The starting design is a 125-residue nanobody that sits against a glyoxalase from Mycobacterium sp. Root135, gripping it mainly through CDR3. All structures and effects on binding described here are computed rather than measured.

Target sequence: MTDQLITSIQCVAVPVADQDRTKALFEEIGFTTTMDTELQPGFRWIELAAPAGHASIVEVLTGQELPTGVDTGIRLLTRDPRPATRDARAALAAKGLDVGEHLGWESVPLMFSFRDFDGNRLYVSQHG

Starting nanobody: EVQLVESGGGLVEAGGSLRLSCVASGLTSYIEVSAWFRQVPGQEREFVSHINWFGRPTYYADSVKGRFTISRDNAKNAMYLQMNELKPDDTAVYYCAAMVLDINSKDSDPFKEFWGQGTQVTVSS

In silico complex, binder last:
């Protein structure tokens, strides 16, 4: 069937200056490290999976052709209730990260963005 | 500068229909969420419906479910509200609103909120 030439996304890359620091951040917000190995000298592969088995995040050391401080377009989901999204925002803010205000419209699922330690922008949305 | 302009309001008898339009201009990025609100003077603004970038309705207020349909035409940067089986309680000023995502923003919050000037809908008994 030609309708499904691609079946899934395995992972998306996030450029970082310090792989250990960002690994710890993602682990603290619910990701599980599924691989952390040096594939060759100077090339460390860290793969982080969300609990629900969705696509993984791969940390790529910056200075290898990926600039930091980019808008990654990555959209993370929290659980359905609005308090879960507010709790996620609070946890990121408690890490000292640059966290945007959430969408304030009544009945619209909450959404906010944050910048990681390297200034990369990611988005967080209430599961709808 | 982003501007939202509503049209299609007017006077209609109960049971009738109206179609509201909202056209956006001056966009330098895309609309993440579009919504309709309504307000009766002296009351708080009431959420009516919203639709996301992909054009799927994401929510309707209970008071309008089954009677109102939101849609959008991304090629025209337009959003529509088809209002059927209108009731006197639907009388209000209707506002369109958009949350625009600026992917180039350096601000902590890359979303910008824009509102139209409103269009009057009056439903007579």
């Amino acid at each position: 069937m030609t309708d499904q030439l691609i079946t899934s996304i395995q992972c998306v890359a996030v450029p970082v200056a310090d792989q250990d620091r960002t690994k710890a951040l993602f682990e603290e917000i619910g990701f599980t490290t599924t691989m952390d190995t040096e594939l060759q000298p100077g090339f460390r592969w860290i793969e982080l999976a969300a609990p629900a088995g969705h696509a993984s995040i791969v940390e790529v050391l910056t200075g290898q052709e990926l600039p930091t401080g980019v808008d990654t377009g990555i959209r993370l989901l929290t659980r359905d209730p609005r308090p879960a999204t507010r709790d996620a925002r609070a946890a990121l803010a408690a890490k000292g990260l640059d966290v945007g205000e959430h969408l304030g419209w009544e009945s619209v699922p909450l959404m906010f963005s944050f910048r990681d330690f390297d200034g990369n922008r990611l988005y967080v949305s209430q599961h709808g | 500068e982003v501007q939202l302009v509503e049209s299609g309001g007017g006077l209609v008898e109960a049971g009738g229909s109206l179609r509201l339009s909202c056209v956006a201009s001056g966009l330098t990025s895309y609309i993440e969420v579009s919504a309709w609100f309504r307000q009766v003077p002296g009351q708080e603004r009431e959420f009516v419906s919203h639709i996301n970038w992909f054009g799927r309705p994401t929510y309707y207020a209970d008071s309008v479910k089954g009677r109102f349909t939101i849609s959008r035409d991304n090629a025209k940067n337009a959003m529509y509200l088809q209002m059927n089986e209108l009731k006197p309680d639907d009388t209000a000023v209707y506002y369109c609103a958009a949350m625009v995502l600026d992917i180039n923003s350096k601000d902590s919050d890359p979303f910008k909120e824009f509102w139209g000037q409103g269009t009057q809908v009056t439903v007579s008994s």

Numbering runs sequentially along each chain, and residues belong to the nanobody unless marked as the target's. CDR3 lies across target strands bearing M111, S113, R121 and Y123 and reaches the loop around target D98. V33, A35, F37, A97, M99 and E113 gather around target W105, farther along that loop, while Y30 hydrogen-bonds and E32 forms a salt bridge to target R75.

The first variant combines F54L, at a CDR2 position with no lasting target contact, and D107S, where the CDR3 backbone hydrogen-bonds to target R121. Computed binding goes down, and the starting design remains the current lead. The backbone bond survives and L54 stays clear of the target, so the contacts do not explain the drop.

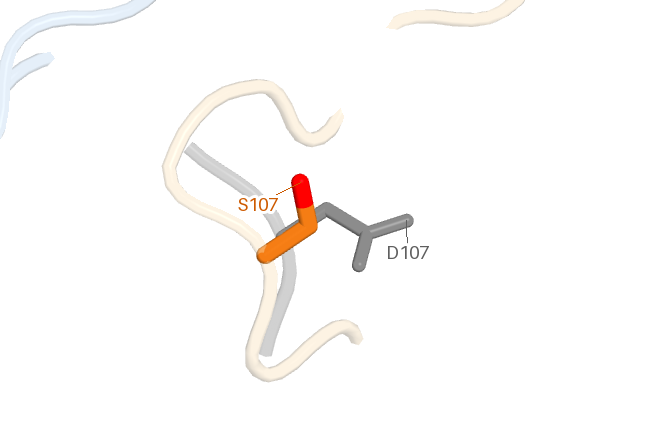
D107S, with no target residue near enough to draw; close-ups show old side chains in gray, new ones in orange and target residues in blue. Dashes in these pictures mark polar contacts in a single prediction; some don't hold up in repeat predictions, and the text doesn't count them.

D107S is next joined by K106R, P110A and E113S. K106 grazes target R115 and R121, P110 rests on target S113 and R121, and E113 hydrogen-bonds to target W105. The predicted effect is negative. No reliable binding geometry emerges; smaller side chains at 110 and 113 may give up useful contact, but neither is tested alone.

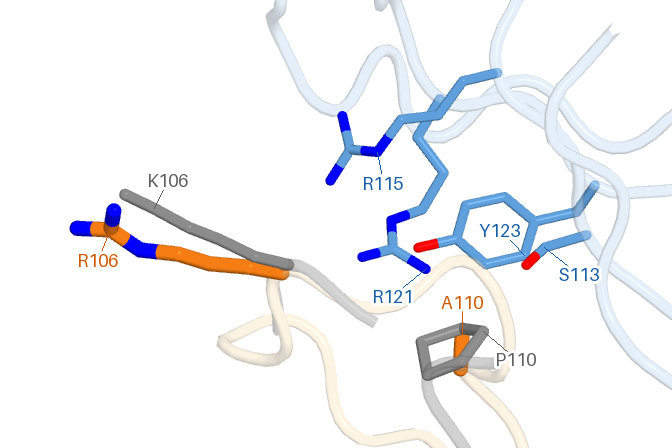
P110A and K106R beside target S113, R115, R121 and Y123.

Another variant pairs D107S with S108P, replacing a serine that hydrogen-bonds to target D98, G100, S113 and R121. Predicted affinity falls sharply, and the nanobody cannot be placed with confidence. Proline has neither a hydroxyl nor a backbone NH, so it probably cannot sustain this network.

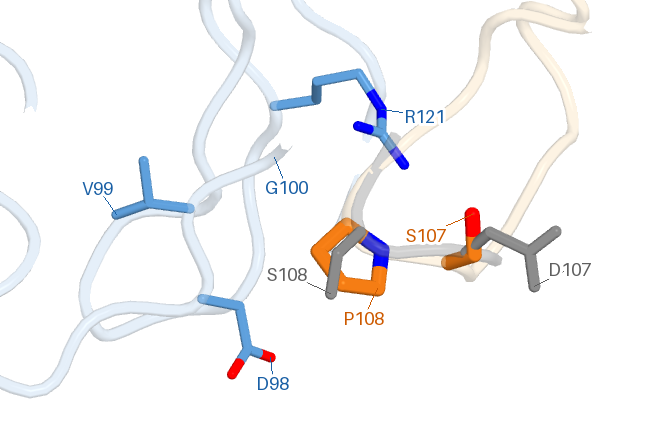
S108P and D107S with target D98, V99, G100 and R121.

V33F and A98V alter a CDR1 valine that leans on target W105 and a CDR3 alanine that only brushes it. Computed binding is essentially unchanged, and neither is kept. F33 contacts target L103 and V108 instead, V98 stays peripheral, and Y30 loses its bond to target R75, so gains and losses may cancel.

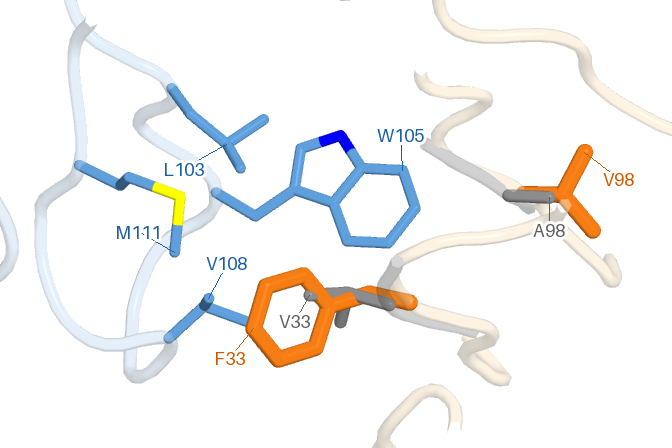
V33F and A98V near target L103, W105, V108 and M111.

M99I and P110V change the methionine lying against target L103 and W105 and the proline over target S113 and R121. Predicted affinity rises, making this the current lead. I99 keeps both partners, while V110 meets target R121 and Y123. New hydrogen bonds join the K106 backbone to target R115 and S108 to the backbone of target D98. The branched side chains may seat CDR3 more snugly, though the credit cannot be divided.

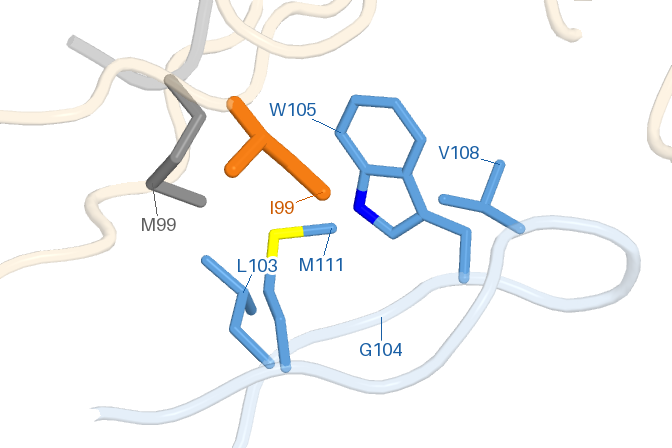
M99I among target L103, G104, W105, V108 and M111.

On this background come V33L, R56L, S108Y and D109K. V33 touches target W105 and V108, R56 has no regular partner, S108 bonds to target D98 and S113, and D109 bonds to the backbone of target E101. The predicted effect is strongly negative, and the complex is too uncertain to interpret. A bulky ring in the serine's close-fitting site is a plausible cause, as is the charge reversal at 109.

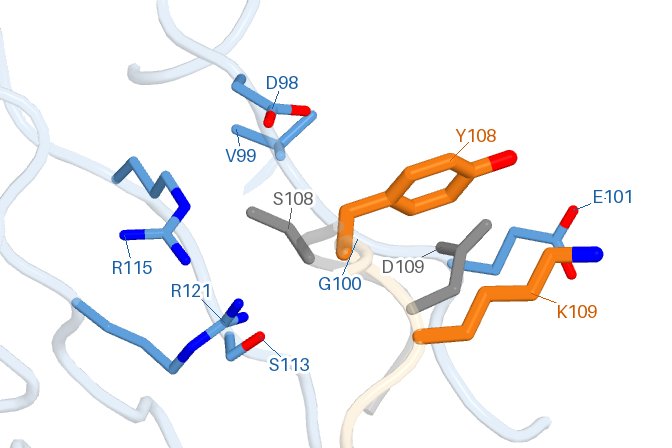
S108Y and D109K with target D98, G100, E101, S113 and R121.

R56G, L101H and S108N replace the same unengaged arginine, the leucine against target Y123 and the serine at target D98. Computed binding goes down. H101 hydrogen-bonds to target Y123 and N108 to target D98, S113 and R121, but K106 loses its bond to target R115 and V110 leaves target R121. The added polar contacts may come at the expense of the surrounding fit.

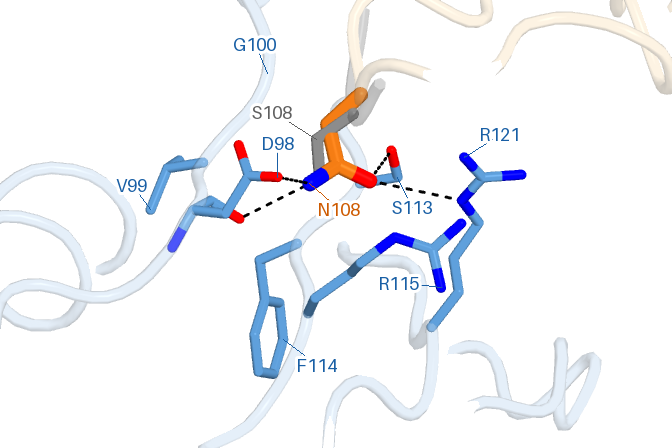
S108N amid target D98, S113, F114, R115 and R121.

The next variant carries A97L, D109Y, V110T and F111S. A97 adjoins target W105, D109 holds the backbone of target E101, V110 lies on target R121 and Y123, and F111 nestles among target L103, M111, F112 and Y123. Predicted affinity falls steeply, with no dependable placement. Removing the phenyl ring likely empties a hydrophobic hollow, although the other substitutions could contribute.

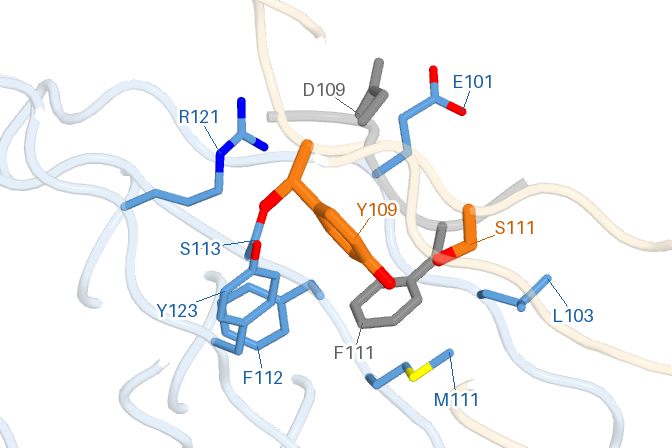
D109Y and F111S with target E101, L103, M111, F112 and Y123.

A98V returns with S105W, V110F and K112M. A98 and K112 skim target W105 and L103, respectively, while the S105 backbone and the V110 side chain both engage target R121. Computed binding goes down markedly, and the model settles on no clear arrangement. Large aromatic rings may crowd the area around that arginine.

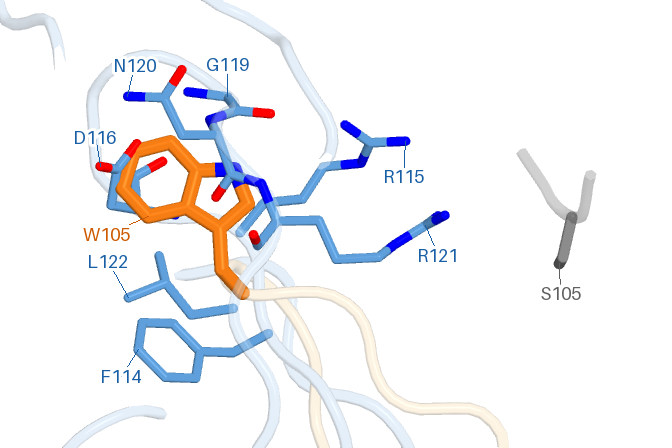
S105W, overlaid on the earlier design's pose, near target F114, R115, D116 and R121.

V33R, K106P, D107S and E113G are then made together. V33 contacts target W105 and V108, the K106 and D107 backbones bond to target R115 and R121, and E113 bonds to target W105. The predicted effect is positive, and all four pass into the current lead. R33 stretches along target V108 and P109 to hydrogen-bond with the backbone of target G128, and S107 keeps the bond to target R121. P106 and G113 give up their predecessors' bonds. The arginine's reach, or stiffening of CDR3 by proline, may outweigh those losses.

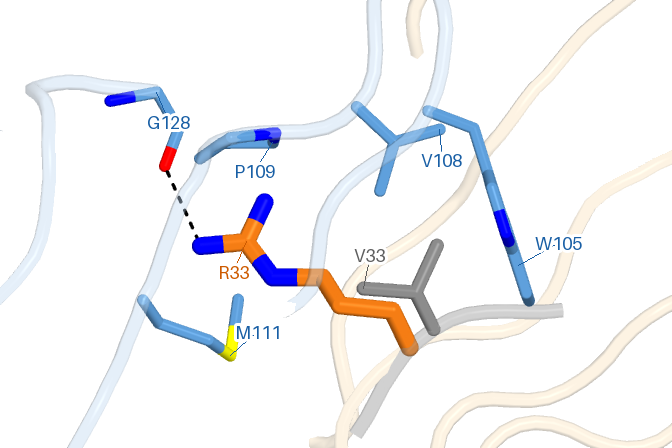
V33R with target W105, V108, P109, M111 and G128.

Y59S, L101M, S105R and F111Y affect residues that meet target G128, Y123, R121 and the hollow at target M111, respectively. Predicted affinity falls. M101 and R105 preserve the earlier contacts, but S59 no longer reaches target G128, Y111 loses target L103 and Y123, and H50 loses its bond to the backbone of target S107. The hollow may accommodate an added hydroxyl poorly.

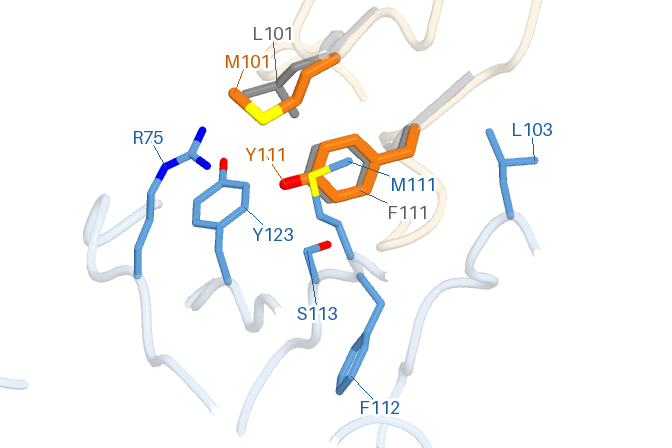
F111Y and L101M near target L103, M111, F112 and Y123.

H50Q, L101I, S105Q and V110E follow. H50 bonds to the backbone of target S107 and touches target V108, L101 rests on target Y123, and S105 and V110 engage target R121. The predicted effect is heavily negative, and the binding mode is unresolved. Glutamate might seem a natural partner for the arginine, but burying a charge in place of valine could be costly.

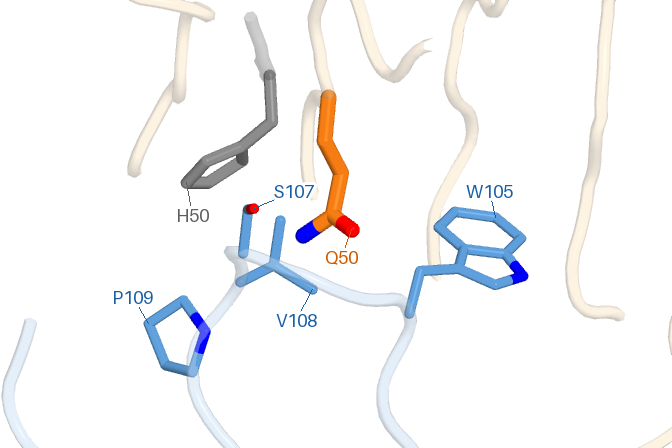
H50Q beside target W105, S107, V108 and P109.

Y30F, I99W and L101T change the tyrosine bonded to target R75, the isoleucine against target L103, W105 and M111, and the leucine on target Y123. Computed binding goes down substantially. F30 lacks the bonding hydroxyl, W99 loses target M111, and T101 scarcely reaches target Y123. H50 again loses its hydrogen bond. Tryptophan may be too large for its site, and threonine too short.

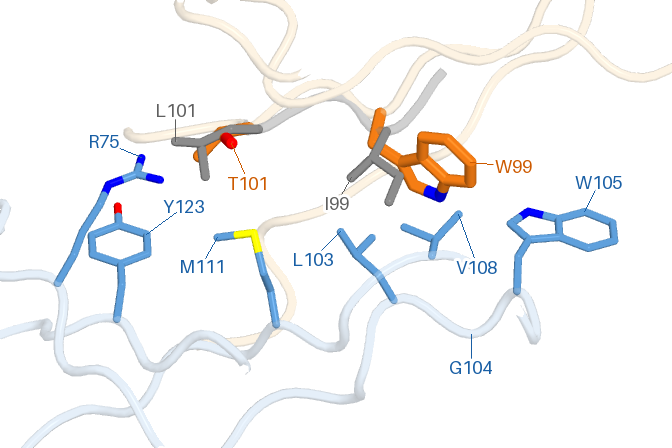
I99W and L101T with target R75, L103, W105, M111 and Y123.

Y59F, L101M, D109E and F111L are chemically conservative substitutions at residues contacting target G128, Y123, E101 and the hydrophobic hollow, respectively. Predicted affinity falls a long way, leaving no trustworthy model of the complex. Side-chain length and shape seem to matter in addition to chemical class, though no single substitution can be blamed.

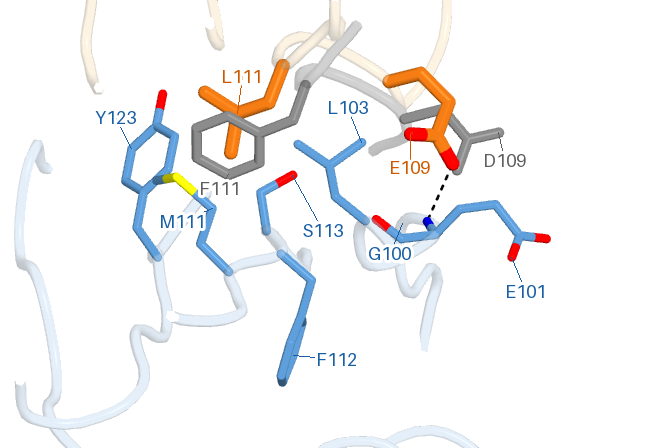
F111L and D109E near target E101, L103, M111, F112 and Y123.

F54L is tried again with P57S and I103P. F54 and P57 make no sustained target contact, and I103 lightly touches target D71 and Y123. Computed binding goes up, and the variant becomes the current lead. L54 now brushes target R75, S57 remains free, and P103 adds a faint contact with target R121. Such marginal contacts hardly explain the gain, which may reflect loop conformation.

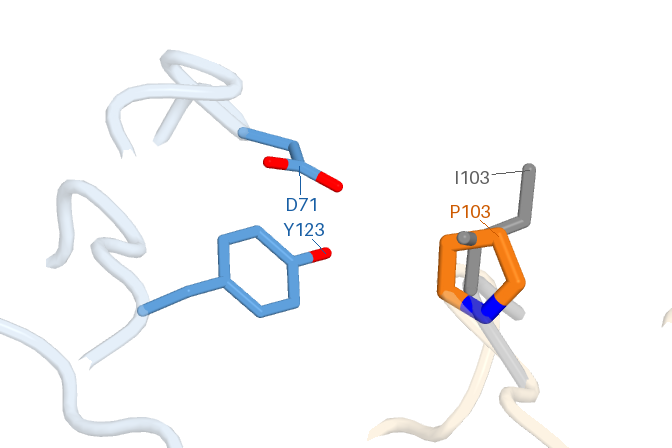
I103P beside target D71 and Y123.

H50I, L54N, A98V and S107H replace the histidine bonded to target S107, residues grazing target R75 and W105, and the serine whose backbone bonds to target R121. The predicted effect is severely negative. I50 retains contact with target V108 but its side chain cannot hydrogen-bond, H107 loses the bond to target R121, and N54 stands clear. R33 and F47 also lose bonds to target G128 and E106, suggesting that this flank loosens as a whole.

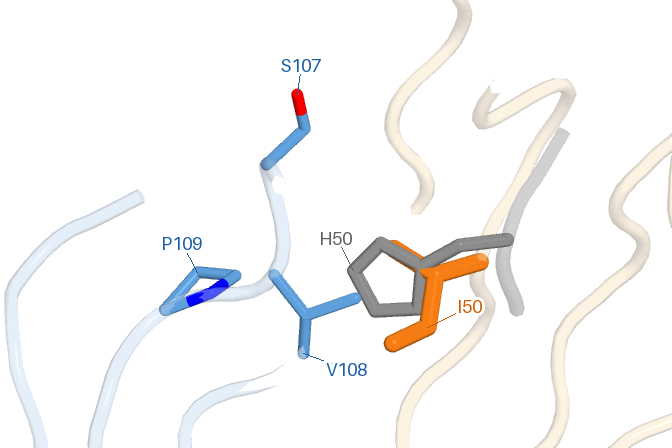
H50I with target S107, V108 and P109.

The best design overall carries V33R, F54L, P57S, M99I, I103P, K106P, D107S, P110V and E113G. Its predicted binding is far better than that of the starting design, and its modelled interface is moderately confident.

Final nanobody: EVQLVESGGGLVEAGGSLRLSCVASGLTSYIERSAWFRQVPGQEREFVSHINWLGRSTYYADSVKGRFTISRDNAKNAMYLQMNELKPDDTAVYYCAAIVLDPNSPSSDVFKGFWGQGTQVTVSS

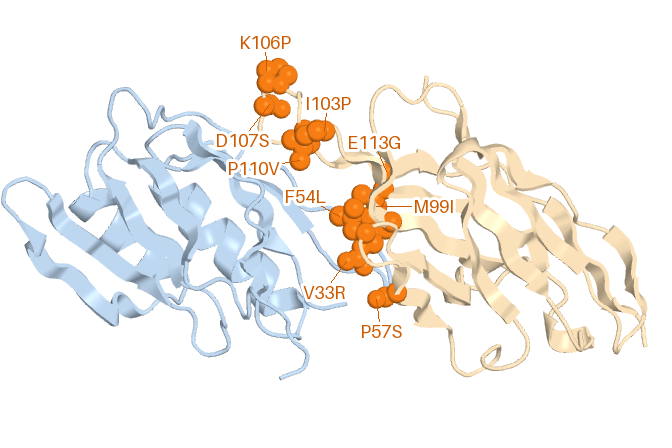
The final complex, with the target in pale blue, the nanobody in pale orange and side chains that differ from the start as orange spheres.

Although no substitution is tested alone, the predictions favor a hydrophobic center: F37, A97, I99 and W115 around target W105, phenylalanine at 111 among target L103, M111, F112 and Y123, leucine at 101 on target Y123, and valine at 110 against target R121. Around it they favor well-fitted polar groups: a small serine at 108 for target D98, aspartate at 109 for the backbone of target E101, E32 for target R75, H50 for the backbone of target S107, and R33 and Y59 for the backbone of target G128. Positions 105 and 107 hold target R121 through their backbones, and serine suffices at both. The predictions argue against bulky rings at 99, 105, 108 and 110, proline at 108, a charge at 110, and replacing H50, L101, D109 or F111, even with similar residues.